# A nanobody against a four-helix bundle copper-binding protein

The target is a four-helix bundle copper-binding protein from Cyanobacteriota.

Target sequence: MPHQINQSSIDVIVDCAVKCEHCADECIGSMPDCARLCRDCSQMCWTIAGFMSRGSQFIEQVSRACIDICETCAKECETHDNPHCQKCAEACRQSLEVFKKISTVAVGR

Starting nanobody, numbered sequentially along the chain: QVQLVESGGGLVQAEGSLRLSCLVSGDTSNFDSIGWYRQAPGKQREFVARIYKSGVTSYADSVRGRFTISKDNSKKTLYLQMGSLQPEDTAVYYCRLISDEAYWGQGTQVTVSS

Backbone model:
């Protein structure tokens, strides 16, 4: 339990939020669907980083929503051959590993 | 410049396995990702699997659980282990490296017979 909500996990999520913010900004004029997904993903990553930092009782529920959002964002960004989309997709995939661990442990109790 | 050379394609029966290789030459110090795409006759080229610089991987839904992507940095080789092959997997498989520029290999044919 303690190791699933540690600083390194929060750092991964914050990195994803930052990269998705940047990707959303780069995509506004050329790839509006990608920009929208990246913005949604970033907003959820910022939100859950706050919940994790406070030890919120709702981390498990939010993590399940984050899985769906980050997977959708990663799939979209992976289709684009530019660096900001690839970096965003990578960060989303790293964050998914964190969220899946949180959700699996929560289900197991 | 970066060059990508695929190998390991061939004819295999359904439910069989095959391992593709992609030999990478040239300067790859700044890559973002490397992966596999495929193109079946009369269809658009589609994503199959990718590995990012950090080592995290991604798979198309159609191959998840059946294919495994990996790389050996010492041999500068990307692999695609394909299991439980089906006729729908028949395609030319391409290696693709994405950096500041994107590179394609020449492709290797995989044919899965029923």
């Amino acid at each position: 339990m303690p190791h699933q909500i540690n600083q390194s996990s929060i750092d991964v999520i914050v990195d994803c939020a930052v990269k998705c913010e940047h990707c959303a900004d780069e995509c506004i004029g050329s790839m509006p669907d990608c920009a929208r997904l990246c913005r949604d993903c970033s907003q959820m990553c910022w939100t859950i980083a706050g919940f994790m930092s406070r030890g919120s009782q709702f981390i498990e529920q939010v993590s399940r929503a984050c899985i769906d959002i980050c997977e959708t964002c990663a799939k979209e960004c992976e289709t684009h051959d530019n660096p900001h989309c690839q970096k965003c997709a990578e960060a989303c995939r790293q964050s998914l590993e964190v969220f899946k661990k949180i959700s699996t442990v929560a289900v197991g109790r | 410049q970066v060059q990508l050379v695929e190998s390991g394609g061939g004819l295999v029966q359904a439910e069989g396995s095959l391992r593709l290789s992609c030999l990478v030459s040239g300067d790859t110090s700044n890559f973002d990702s490397i992966g596999w795409y495929r193109q079946a006759p009369g269809k658009q080229r589609e994503f199959v699997a990718r590995i990012y610089k950090s080592g995290v991987t991604s798979y198309a839904d159609s191959v998840r659980g059946r294919f495994t992507i990996s790389k050996d940095n010492s041999k500068k080789t990307l692999y695609l282990q394909m299991g439980s092959l089906q006729p729908e997997d028949t395609a030319v498989y391409y290696c693709r490296l994405i950096s500041d520029e994107a590179y394609w290999g020449q492709g290797t044919q995989v044919t899965v017979s029923s």

None of these nanobodies has been made or assayed, so every structure and binding effect here is a prediction.

## CDR1 and CDR2 along the target's helices

Swap in N30S and the nanobody is predicted to bind much like the starting design. Neither asparagine nor serine at this CDR1 position holds a steady contact with the target, so the starting design remains our template.

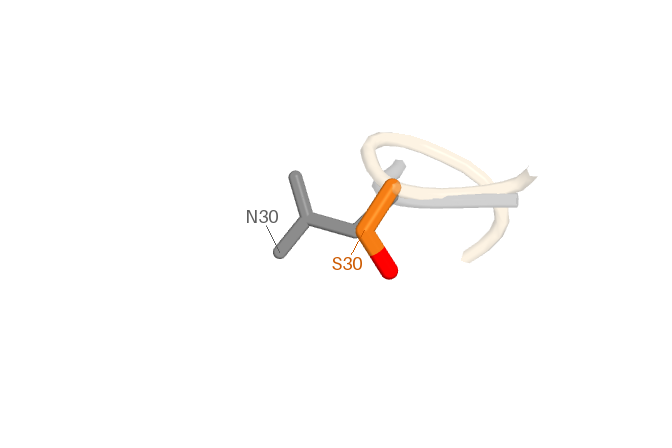
N30S, with no target residue near enough to draw; close-ups show old side chains in gray, new ones in orange and target residues in blue. In every panel, a dashed line is a polar contact in that particular model; the description keeps to bonds found in a majority of the models.

Owing to D32Y in CDR1 and Y52V in CDR2, the modelled complex weakens. In the template, D32 rests against the target's P83 and forms a salt bridge with its K87, while Y52 hydrogen-bonds to the target's E78 and covers Q86, A89 and E90. Tyrosine lacks the charge for the first job, and valine lacks the reach and hydroxyl for the second. The variant cannot be placed reliably, so that explanation rests on the old contacts alone.

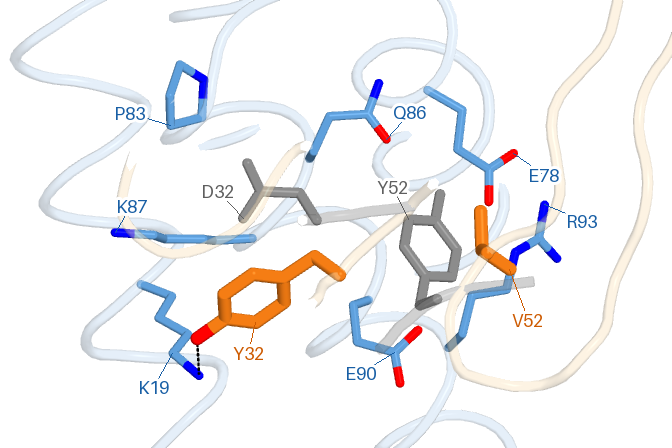
D32Y and Y52V, with target residues including E78, P83, K87 and E90.

Predicted binding, given D32Y alone, drops. Again no dependable arrangement emerges. This mutation is enough to do harm, perhaps because the large ring fits poorly beside the target's P83 and K87 and gives up the salt bridge too. The effect of valine at binder position 52 stays unresolved.

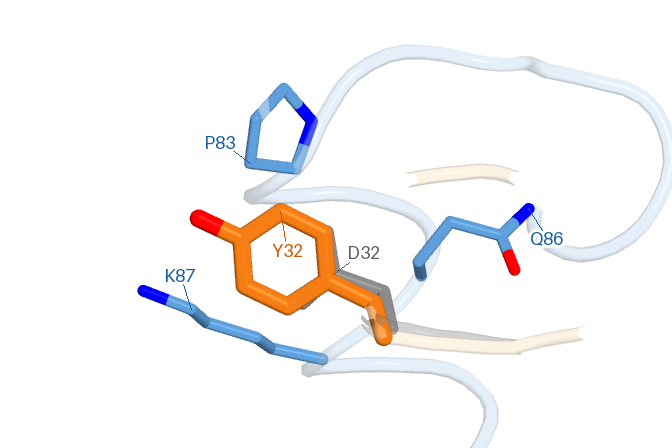
D32Y beside target P83, Q86 and K87.

Swap in K53N and V56M, both in CDR2, and we get a weaker predicted binder. The template's K53 only grazes the target's E90, whereas V56 sits against the target's R93 and Q94. Removing a positive charge near a glutamate could hurt, as could replacing compact valine with flexible methionine. With the variant's position uncertain, I cannot separate the two.

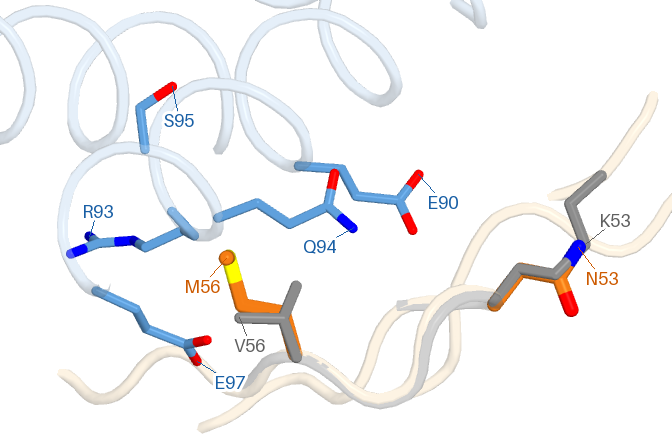
K53N and V56M laid onto the template's pose, near target E90, R93 and Q94.

Owing to Y52R, the complex is expected to weaken. Arginine might seem a natural partner for the target's E78 and E90, yet the model finds no convincing placement. Tyrosine probably suits this spot because it combines a flat surface over the target's helix with a hydroxyl directed at E78, which a flexible cation does not reproduce.

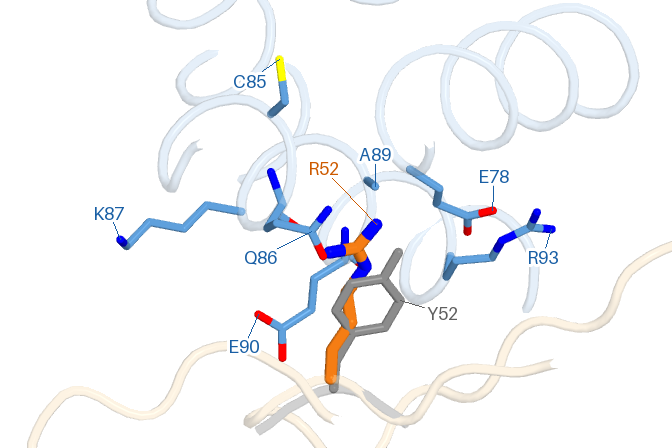
Y52R laid onto the template's pose, with target residues including E78, Q86, A89 and E90.

## Around the target's E78, D81 and Q86

Computed binding, given R50L in CDR2 and D100E in CDR3, rises sharply. R50 lay against the target's E78 and hydrogen-bonded to its backbone; leucine only brushes E78 and Q86. E100 just reaches the target's P83, where D100 had no stable partner. Elsewhere, the binder's A102 settles against the target's D81, and framework R64 is no longer close to the like charges of the target's K75 and R93.

The new contacts at the mutated sites are too light to explain so large a gain. Removing the bulky arginine may let the whole nanobody seat better, though neither mutation is tried alone. Both enter the template.

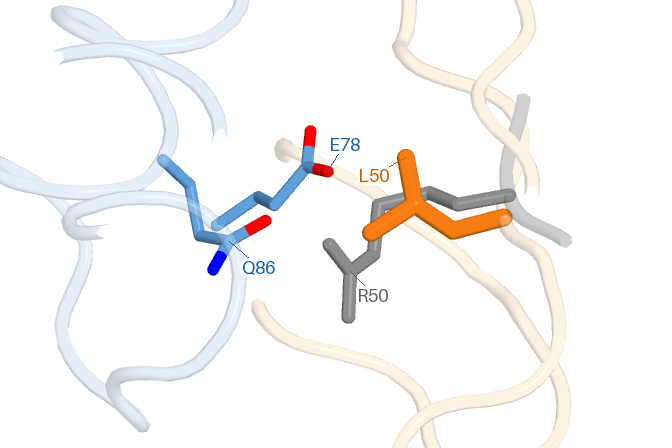
R50L beside target E78 and Q86.

Swap in S54K and S58Y, both in CDR2, and the nanobody ends up a far weaker binder in the model, with no trustworthy pose. S54 hydrogen-bonds to the target's E90 through both backbone and side chain, and S58 hydrogen-bonds to the target's E78 and R93. Serine makes such bonds at very short range, so lysine and tyrosine may simply be too large. Either could be responsible.

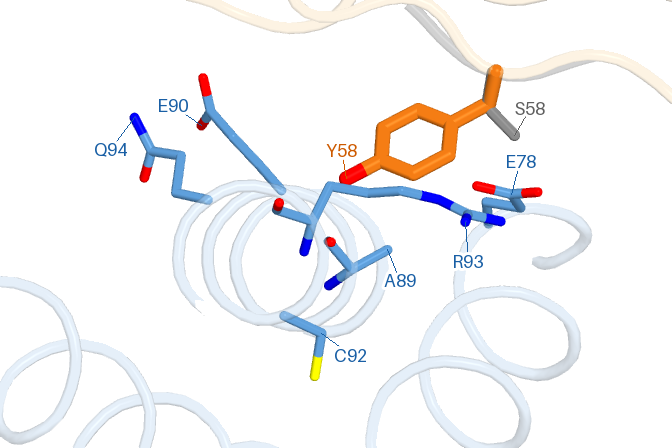
S58Y laid onto the template's pose, with target residues including E78, E90 and R93.

Owing to I98S in CDR3, the predicted complex weakens severely. I98 nestles against D81 and N82 in the target's loop and Q86 on the adjoining helix. Those residues are polar, but their carbon atoms still offer a surface for a hydrophobic side chain to cover. Serine would probably leave a gap, and the variant has no well-defined placement. This mutation comes alone, so the loss is its own.

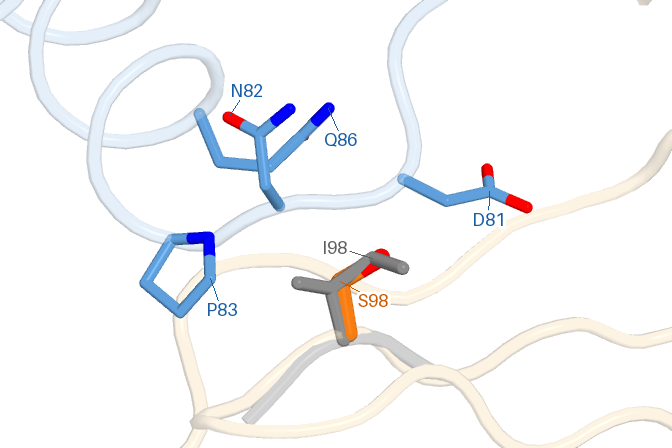
I98S laid onto the template's pose, beside target D81, N82, P83 and Q86.

Modelled binding, given D32V in CDR1 and R96L in CDR3, rises. Both salt bridges at these sites disappear, D32 to the target's K87 and R96 to its D81. Instead, V32 leans on the target's Q86 and K87, and L96 lies against D81. The binder's framework also joins in: Y37 hydrogen-bonds to Q86, and W104 both touches D81 and hydrogen-bonds to it. The binder's V56 loses its hold on the target's R93.

Exposed salt bridges often contribute little because water competes for the charges, and a closer fit may be worth more here. The credit belongs to the pair, and both are carried forward.

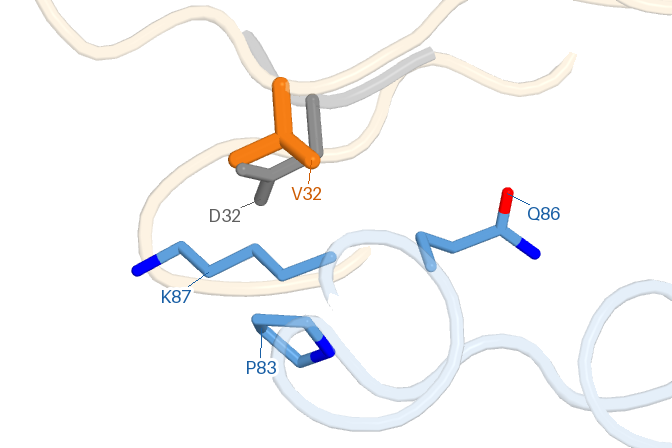
D32V beside target P83, Q86 and K87.

Swap in L50N and we have a stronger predicted binder. Leucine, by now resting on the target's E78, gives way to an amide that hydrogen-bonds to the target's Q86, and the binder's I98 picks up contact with the target's N82. Asparagine is close to leucine in size, so it plausibly adds a polar partner without the crowding arginine may have caused. N50 joins the template.

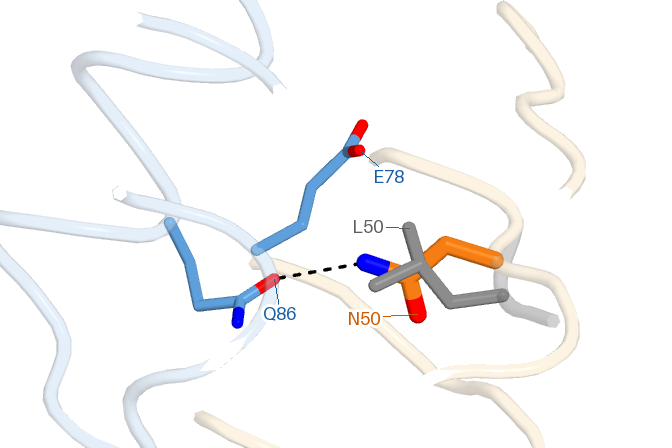
L50N beside target E78 and Q86.

Owing to V32Y and N50R, the computed complex weakens drastically and can no longer be positioned with confidence. The variant gives up V32's fit against the target's Q86 and K87, along with N50's hydrogen bond to Q86. Tyrosine at 32 has already hurt on its own, and arginine at 50 was removed in an earlier gain. Too much bulk around Q86 is a reasonable reading, though I cannot apportion the loss.

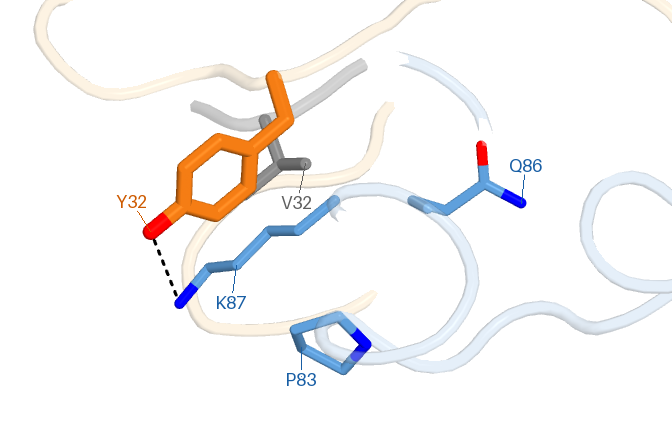
V32Y beside target P83, Q86 and K87.

## CDR3 and the edge of the interface

Predicted binding, given S99L and A102R in CDR3, drops. Position 99 only skims the target's P83 with either side chain. A102 simply rests on the target's D81, whereas R102 adds a salt bridge to it and hydrogen bonds to its backbone and to the target's N82. Meanwhile the binder's I98 loses N82. The contacts look richer and do not readily explain the decline; immobilizing and desolvating arginine may cost more than it returns, or the leucine may be at fault.

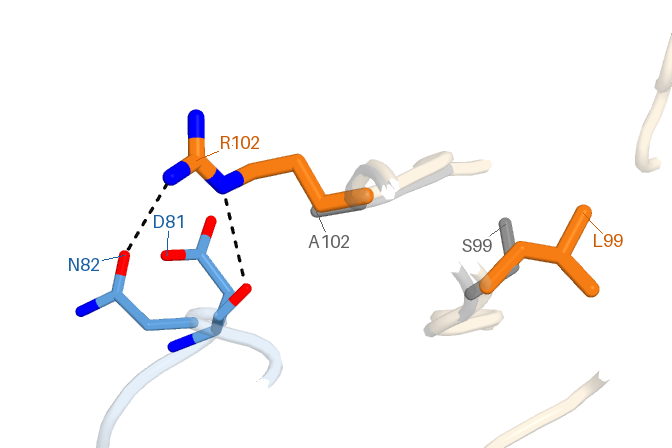
S99L and A102R, with target D81 and N82.

Swap N30S into the current template and the expected binding stays about the same. This CDR1 position still has no lasting partner on the target, whichever side chain it carries, and the template keeps N30.

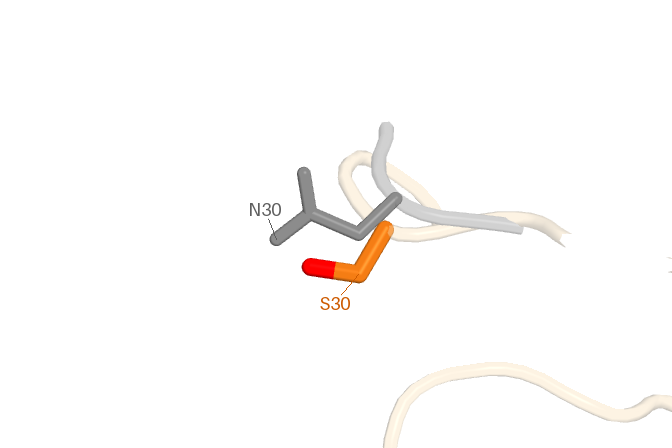
N30S, with no target residue close enough to be shown.

## CDR2 facing the target's E78, E90 and R93

Owing to V56I and S58R, the modelled complex weakens greatly. I56 sits more fully on the target's R93 and Q94 than valine does. R58 forms a salt bridge with the target's E78, but it gives up serine's hydrogen bonds to E78 and R93 and brings its positive charge close to R93. Framework F47 also loses contact with E78. I suspect the arginine, since a small neutral hydroxyl can serve oppositely charged neighbors and a long cation repels one of them, but the mutations are not separated.

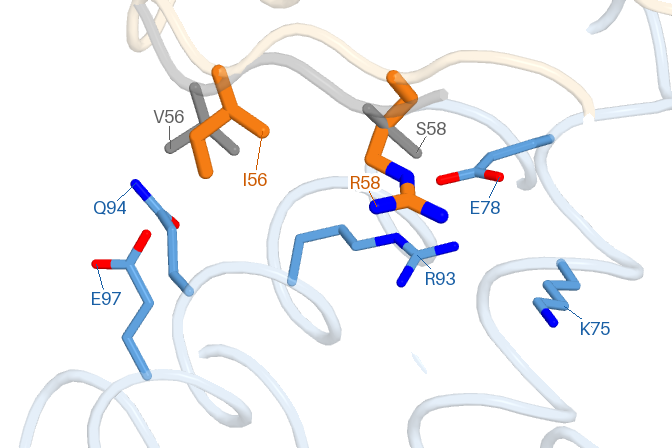
V56I and S58R, with target residues including E78, R93 and Q94.

Computed binding, given Y52K in CDR2 and E100L in CDR3, falls steeply, leaving the nanobody's placement unresolved. Y52 supplies a hydrogen bond to the target's E78 and lies across A89 and E90, while E100 makes only glancing contact with the target's P83. Losing the ring is the likelier cause, in keeping with Y52R, although a contribution from L100 cannot be excluded.

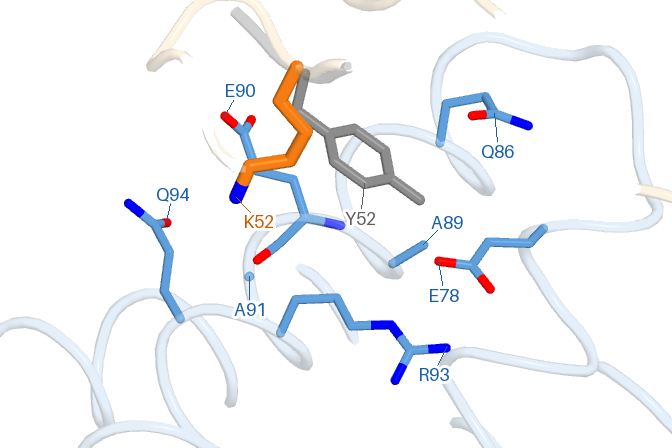
Y52K laid onto the template's pose, with target residues including E78, A89 and E90.

Swap in Y52L in CDR2 and S99Y in CDR3 and the result is a much weaker predicted binder, without a reliable pose. Leucine keeps some hydrophobic bulk but has neither tyrosine's flat face for the target's A89 and E90 nor its hydroxyl for E78. Y99 also puts a large ring where serine hardly meets the target's P83, so both mutations may contribute.

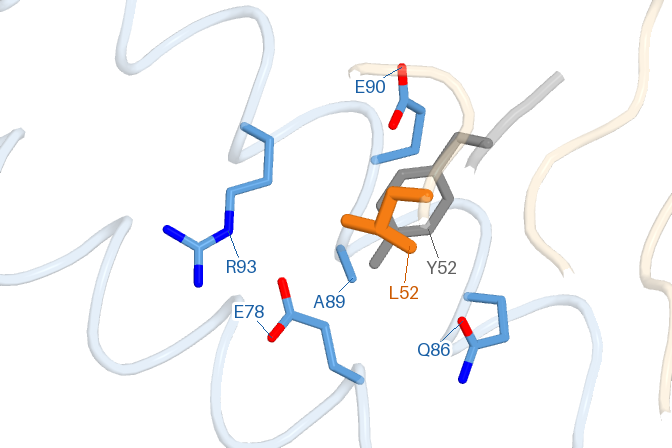
Y52L with target residues including E78, A89 and E90.

## What this target wants

The best design carries D32V, R50N, R96L and D100E. It is predicted to bind far better than the starting nanobody, with a confidently modelled interface.

Final sequence: QVQLVESGGGLVQAEGSLRLSCLVSGDTSNFVSIGWYRQAPGKQREFVANIYKSGVTSYADSVRGRFTISKDNSKKTLYLQMGSLQPEDTAVYYCLLISEEAYWGQGTQVTVSS

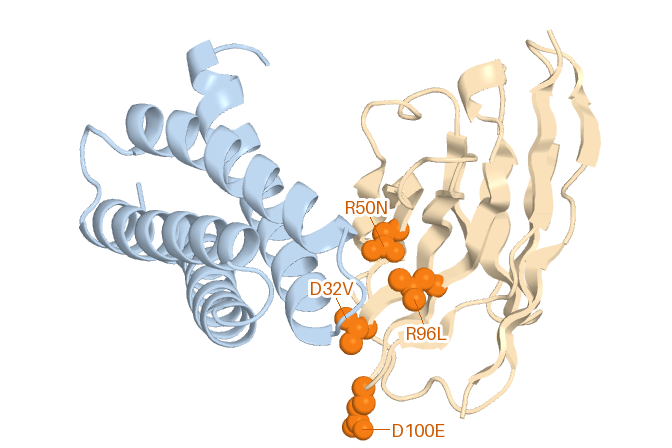
The whole final complex, with the target in pale blue, the nanobody in pale orange and the side chains that differ from the start as orange spheres.

The predictions favor close fit and neutral hydrogen-bonding groups on this highly charged surface. The target's Q86 takes hydrogen bonds from the binder's S33, Y37 and N50, with compact V32 alongside. At binder position 50, asparagine does better than leucine.

Along the helices, the models favor tyrosine at binder position 52, bonding to the target's E78 and covering A89 and E90. They also favor small hydroxyl side chains at 54, for the target's E90, and at 58, for its E78 and R93. In the framework, F47 rests on E78, and D61 pairs with the target's K75 despite lying near the like-charged E71.

The target's loop at D81 and N82 appears to want nonpolar cover. Isoleucine at binder position 98 has the clearest support, joined by L96, A102 and W104, which also hydrogen-bonds to D81. Binder position 30 is indifferent to the swap tried.

The predictions argue against tyrosine at 32, shrinking I98 to serine, replacing Y52, and enlarging the serines at 54 and 58, although several of these changes appear only in pairs. They also give no support for adding charge just because an opposite charge is nearby: every variant that introduces arginine or lysine is predicted to bind more weakly, even when a new salt bridge forms.